Scientist: Our target is the RGS domain of human Regulator of G-protein signaling 12, at a site formed by helices and their neighboring loops.

Target sequence: SFERLLQDPVGVRYFSDFLRKEFSEENILFWQACEYFNHVPAHDKKELSYRAREIFSKFLCSKATTPVNIDSQAQLADDVLRAPHPDMFKEQQLQIFNLMKFDSYTRFLKSPLYQECI

Starting minibinder, 76 residues: GIPELERGLQALIDHREDVARELGESQARLASVPPGSPAAEEYEAEIRLARLTLSHTAKRMAKIEARIAEEKRRLQ

Folding the sequences together gives this model.
Amino acid sequence: SFERLLQDPVGVRYFSDFLRKEFSEENILFWQACEYFNHVPAHDKKELSYRAREIFSKFLCSKATTPVNIDSQAQLADDVLRAPHPDMFKEQQLQIFNLMKFDSYTRFLKSPLYQECI
Amino acid sequence: GIPELERGLQALIDHREDVARELGESQARLASVPPGSPAAEEYEAEIRLARLTLSHTAKRMAKIEARIAEEKRRLQ
Repeated sequence: SFERLLQDPVGVRYFSDFLRKEFSEENILFWQACEYFNHVPAHDKKELSYRAREIFSKFLCSKATTPVNIDSQAQLADDVLRAPHPDMFKEQQLQIFNLMKFDSYTRFLKSPLYQECI
Repeated sequence: GIPELERGLQALIDHREDVARELGESQARLASVPPGSPAAEEYEAEIRLARLTLSHTAKRMAKIEARIAEEKRRLQ
């Protein structure tokens, strides 16, 4: 399953290579950054602040260097960085998870790269 | 190479058309069920995903087009 693929470091490496060839590697990079962020303890405000700014600037702000496609209703304003919490990116992470699961992953399963992995 | 990139671009054009057609079908099905019903919620989710997929596909097409232009500059 896609869920188990994302838990397997070898599987993630193969899937990431596939996404790079499809010009969509930003999606797995974003998902992974959010997954790490989700597990930062709520009391670790320094790490939350640092990681939230990194995720926002790299993937989510209007001038992001590697932007991901998020539904307009789920766009985040930079004022969320004033009070970061571990759940703040979960909606965006879910959107990208579903985009990968129902679009990229279906093509990956049919790819030569997947055949090499199994 | 440029031929592989152009084939990839055409595949994305075809994919965009398929997703746009699926979006229209989901919209029609949503119109045919009671608002707020479980079926309506399912079609609404399909529509949101299709719209996100179209936006993402457009970005991928732009990246391939930029790569083709870059490769043409390198050859001349």

How do they meet?

Colleague: Mainly through the binder's second helix, which faces target residues including Phe23, Glu26, Asn69, Leu99 and Asp103. All structures and binding outcomes here come from computation, not measurement.

Scientist: In that helix, His56 hydrogen-bonds to target Asn27 and Asn69, and Arg60 forms a salt bridge with target Glu22. What does His56Lys/Arg60Tyr do?

Colleague: Predicted binding is greatly reduced. No reliable complex emerges, so contacts cannot explain why. The start remains our template, the best design so far, on which each variant is built.

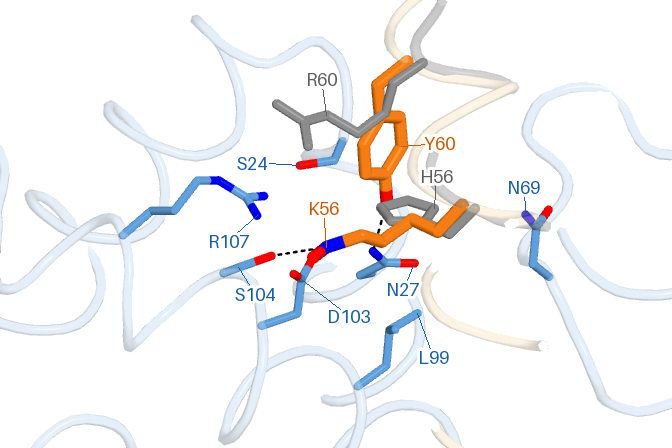
His56Lys/Arg60Tyr near target Asn27, Asn69 and Asp103, with old side chains gray, new ones orange and target residues blue. Here and below, any dashes link polar atoms that lie close in one sampled model; the discussion ignores those that don't recur across predictions.

Scientist: And Leu52Asn/His56Ser/Arg67Trp? Besides His56, this replaces Leu52, which rests against target Asn69, Ile70 and Gln95, and Arg67, against target Phe23.

Colleague: The calculation strongly disfavors it and again cannot place the binder with confidence. Losing leucine's nonpolar bulk may contribute, but no mutation is isolated.

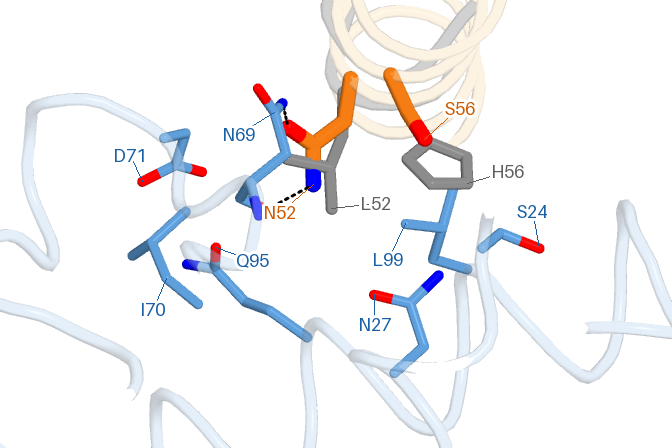
Leu52Asn/His56Ser beside target Asn27, Asn69 and Gln95.

Scientist: Leu49Phe/Leu52Trp enlarges both Leu52 and Leu49, which touches target Asn98 and Phe102. What happens?

Colleague: It is predicted to be very damaging. Both rings reach target Leu99, and Trp52 hydrogen-bonds to the target's Asn69 backbone, but binder His56 loses its bond to Asn69. The bulk may push neighbors out of position.

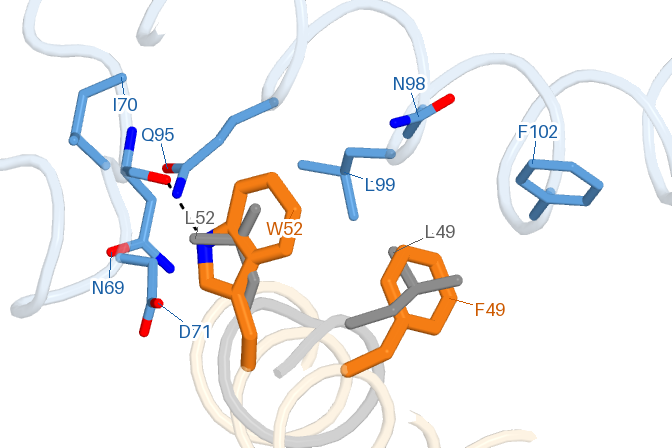
Leu49Phe/Leu52Trp with target Asn69, Leu99 and Phe102.

Scientist: What about His15Asn/Gly24Ala/Ser55Ala? In the binder's first helix, His15 hydrogen-bonds to target Asp103 and Gly24 has no lasting contact. Ser55 bonds to target Asn69.

Colleague: Predicted binding is essentially unchanged, so the template stays. Asn15 keeps the bond, Ala24 remains uninvolved, and Ala55 only grazes Asn69. The serine hydroxyl appears dispensable.

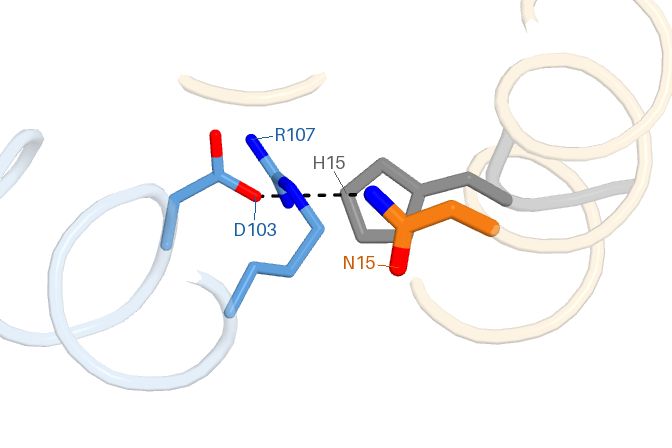
His15Asn near target Asp103 and Arg107.

Scientist: Binder Lys59 pairs with target Glu26 and hydrogen-bonds to Asn69 and the Pro67 backbone. How does Lys59Met/Arg60Lys fare, also replacing the arginine at target Glu22?

Colleague: It is predicted to be tolerated, without displacing the template. Met59 loses the polar bonds but still lies against Asn69, while Lys60 keeps the Glu22 salt bridge. That packing and charge may suffice.

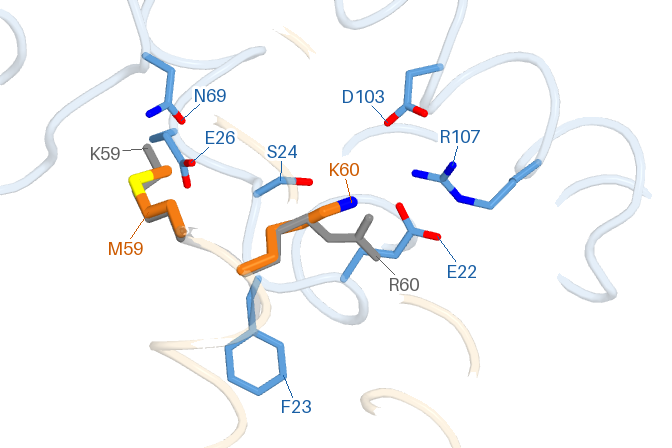
Lys59Met/Arg60Lys with target Glu22, Glu26 and Asn69.

Scientist: His15Thr/Leu52Ile/Ser55Ala changes the residues bonded to target Asp103 and Asn69, plus the leucine beside target Ile70. How does it compare?

Colleague: Predicted binding is improved, and this becomes the template. Ile52 trades Ile70 for target Asp71 and Leu99, Ala55 sits against Asn69, and Thr15 hardly reaches Asp103. Binder Arg48 now meets Asp71, and Arg60 pairs with Asp103. Isoleucine, branching closer to its backbone, may fit better, though the mutations share the credit.

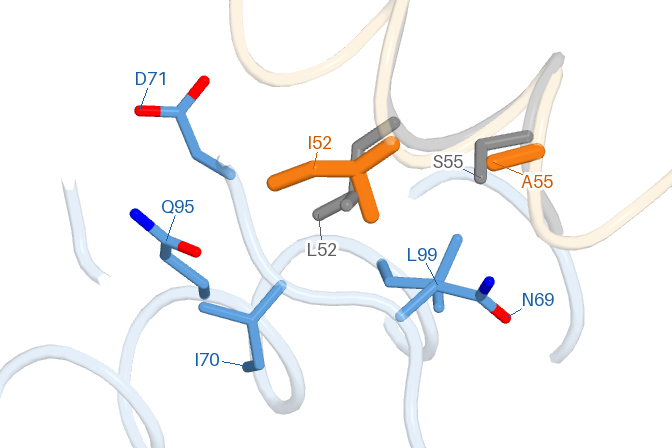
Leu52Ile/Ser55Ala beside target Asn69, Asp71 and Leu99.

Scientist: What of Arg48His/Lys59Leu, replacing the arginine against target Asp71 and the lysine bonded to target Glu26, Pro67 and Asn69?

Colleague: It is far less likely to bind, by the model. His48 hydrogen-bonds to Asp71, but Leu59 scarcely reaches lysine's partners. Since the methionine variant is tolerated, lost charge alone is a poor explanation. Leucine may lack both the bonds and methionine's packing, and His48 may also cost something.

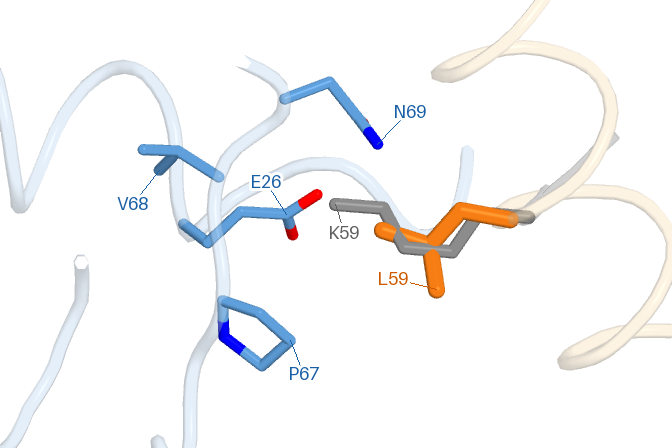
Lys59Leu near target Glu26, Pro67 and Asn69.

Scientist: Consider Ile52Gln/Lys63Ile/Arg67Leu. Ile52 contacts target Gln95 and Leu99, Lys63 and Arg67 touch target Phe23, and Lys63 also pairs with Glu26.

Colleague: The calculation disfavors it. Gln52 hydrogen-bonds to the target backbone at Asn69 and Gln95, and both new nonpolar residues touch Phe23, but position 63 loses its salt bridge. The new bonds may not repay that loss and the cost of taking an amide out of water.

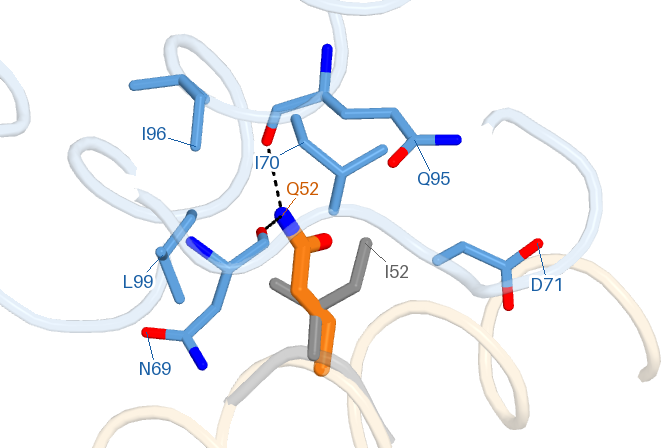
Ile52Gln with target Asn69, Gln95 and Leu99.

Scientist: And Arg48Lys/Ala55Ser/Arg67Asn, where the old residues touch target Asp71, Asn69 and Phe23, respectively?

Colleague: Predicted binding is about the same, and the template holds. Lys48 keeps the Asp71 contact, Ser55 hydrogen-bonds to Asn69, and Asn67 only brushes Phe23. Binder position 67 seems to contribute little.

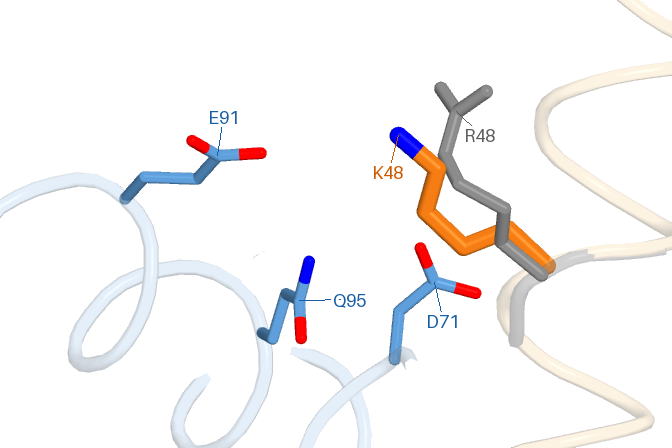
Arg48Lys near target Asp71, Glu91 and Gln95.

Scientist: Arg48Lys/His56Ser/Lys63Phe alters the contact with target Asp71, the histidine bonded to target Asn27 and Asn69, and a lysine paired with target Glu26. What follows?

Colleague: It is slightly disfavored by the calculation. Lys48 stays on Asp71, Ser56 touches target Asn69 and Leu99, and Phe63 meets target Phe23. Losing the histidine's bonds and the salt bridge may explain the small decline.

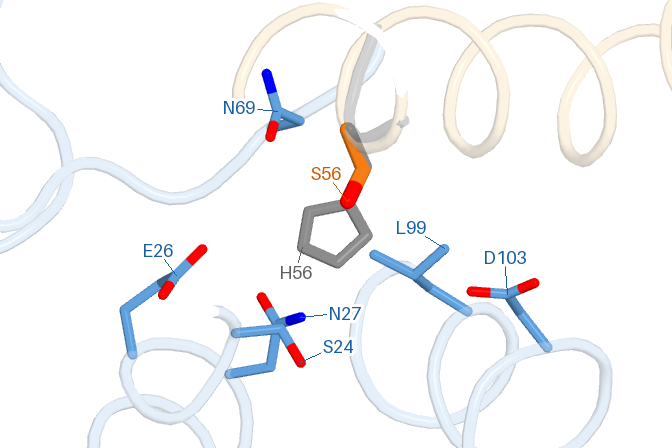
His56Ser beside target Asn27, Asn69 and Leu99.

Scientist: Binder Thr53 lies against target Leu99, as does His56, with its bonds to Asn27 and Asn69. What does Thr53Arg/His56Asn give?

Colleague: It is predicted to be slightly advantageous, and both mutations enter the template. Both residues still touch Leu99. Arg53 adds a salt bridge to target Asp103, while Asn56 has a backbone hydrogen bond with Asn69. Arginine plausibly suits a nonpolar patch beside an acid, offering a long stem and a positive tip.

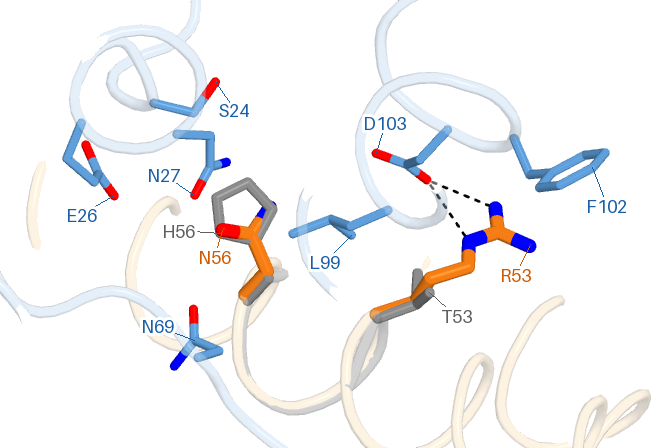
Thr53Arg/His56Asn with target Asn69, Leu99 and Asp103.

Scientist: How about Thr15His/Asn56Asp/Lys59Gln? Thr15 skims target Asp103, Asn56 contacts target Asn69 and Leu99, and Lys59 bonds to target Glu26, Pro67 and Asn69.

Colleague: It is more likely to bind, by the model, and becomes the template. His15 hydrogen-bonds to target Asp103 and Arg107. Asp56 bonds to target Asn27, despite the like charges of Glu26 and Asp103 nearby. Gln59 hydrogen-bonds to all of lysine's partners, suggesting that a neutral amide serves this polar patch well.

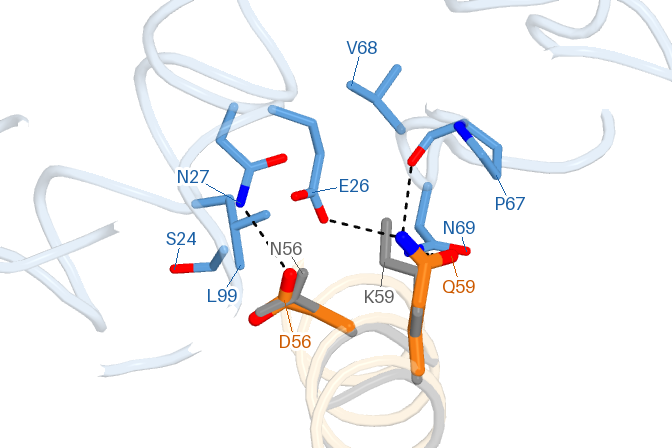
Asn56Asp/Lys59Gln near target Glu26, Asn27, Pro67 and Asn69.

Scientist: Take Arg48Tyr/Leu49His/Arg53Lys. The old residues meet the target at Asp71, at Asn98 and Phe102, and at Leu99 and Asp103, respectively.

Colleague: Predicted binding is sharply reduced, with no dependable bound structure to inspect. Polar histidine may suit Phe102 poorly, but any of these mutations could be responsible.

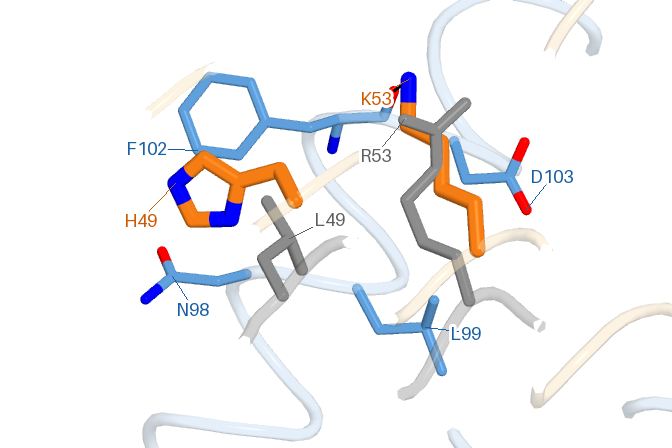
Leu49His/Arg53Lys beside target Asn98, Phe102 and Asp103.

Scientist: His15Thr/Asp56Asn/Ile64Val reverts the residues bonded to target Asp103, Arg107 and Asn27, and shortens an isoleucine on target Phe23. What is the effect?

Colleague: It is predicted to be tolerated, leaving the template in place. Thr15 loses the bonds, Asn56 bonds to Asn27, and Val64 still touches Phe23. This hints that Gln59 matters most in the earlier gain, although Val64 clouds the comparison.

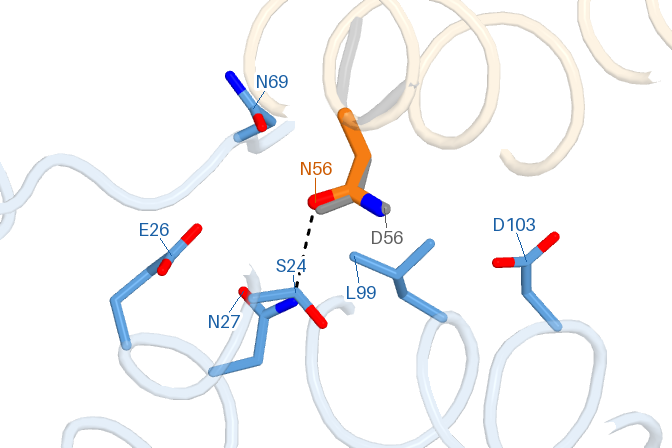
Asp56Asn with target Asn27, Asn69 and Leu99.

Scientist: And Leu5Phe/Ala55Gln? Leu5, in the binder's first helix, touches target Phe23, and Ala55 touches target Asn69.

Colleague: The calculation shows no real preference, so neither is kept. Each larger residue retains its partner, suggesting spare room at both positions.

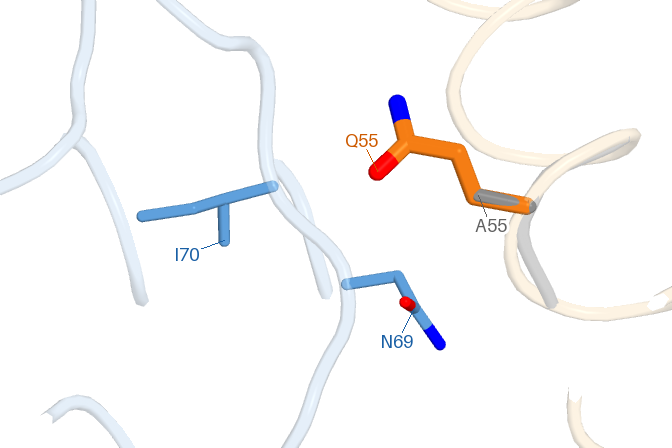
Ala55Gln near target Asn69 and Ile70.

Scientist: What about Glu4Gln/Ile52Leu/Ile64Ala? Binder Glu4 has no stable contact, Ile52 touches target Ile70, Asp71, Gln95 and Leu99, and Ile64 touches target Phe23.

Colleague: It is predicted to be damaging. Gln4 stays out of the interface, Leu52 misses Leu99, and Ala64 still meets Phe23, with less surface to offer. Binder Arg48 also loses target Asp71, and Leu49 loses Asn98. Looser packing is a plausible cause.

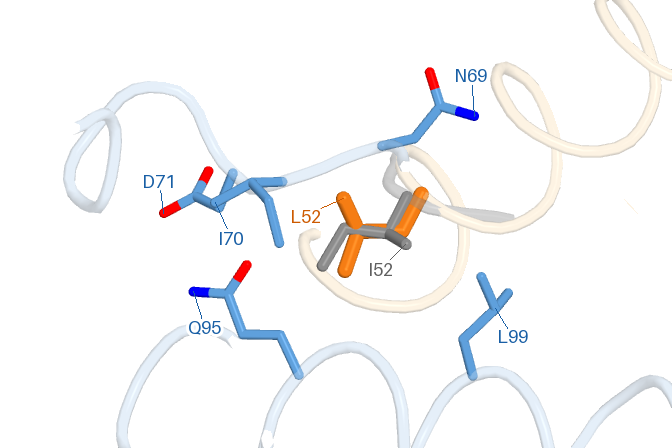
Ile52Leu beside target Ile70, Gln95 and Leu99.

Scientist: Which design is best overall?

Colleague: The current template, which carries Leu52Ile/Thr53Arg/Ser55Ala/His56Asp/Lys59Gln relative to the start. Its predicted binding is greatly improved, and its interface is modelled with confidence.

Its sequence: GIPELERGLQALIDHREDVARELGESQARLASVPPGSPAAEEYEAEIRLARIRLADTAQRMAKIEARIAEEKRRLQ

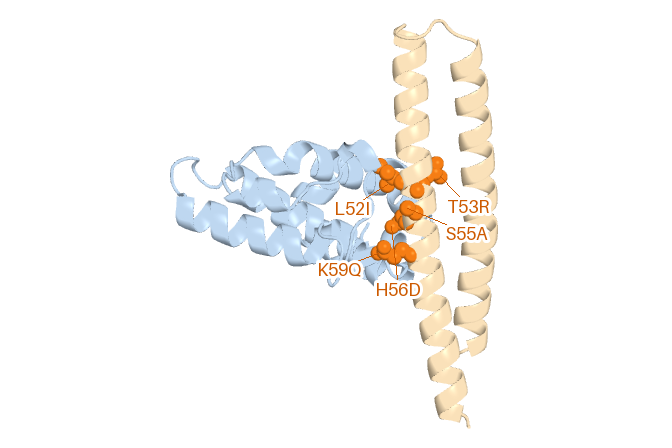
The final complex, with the target pale blue, the binder pale orange and side chains that differ from the start as orange spheres.

Scientist: So what does this target want from a binder?

Colleague: The predictions favor a helix that combines close packing with polar bonds. On the binder, that means leucine at 49 against target Phe102, isoleucine at 52 reaching target Leu99, and arginine at 53 paired with target Asp103. They favor a compact polar residue, aspartate or asparagine, at 56 near target Asn27, and glutamine at 59 for target Glu26, Pro67 and Asn69. Positive residues at 60 and 63 match target Glu22 and Glu26, while nonpolar ones at 5 and 64 cover target Phe23. Binder positions 15, 55 and 67 are more forgiving.

The predictions disfavor variants with rings at 49, tryptophan or amides at 52, leucine at 59, nonpolar residues at 63, alanine at 64, or lysine at 56 together with tyrosine at 60. Since these mutations all come in combinations, each preference for a single position remains an inference.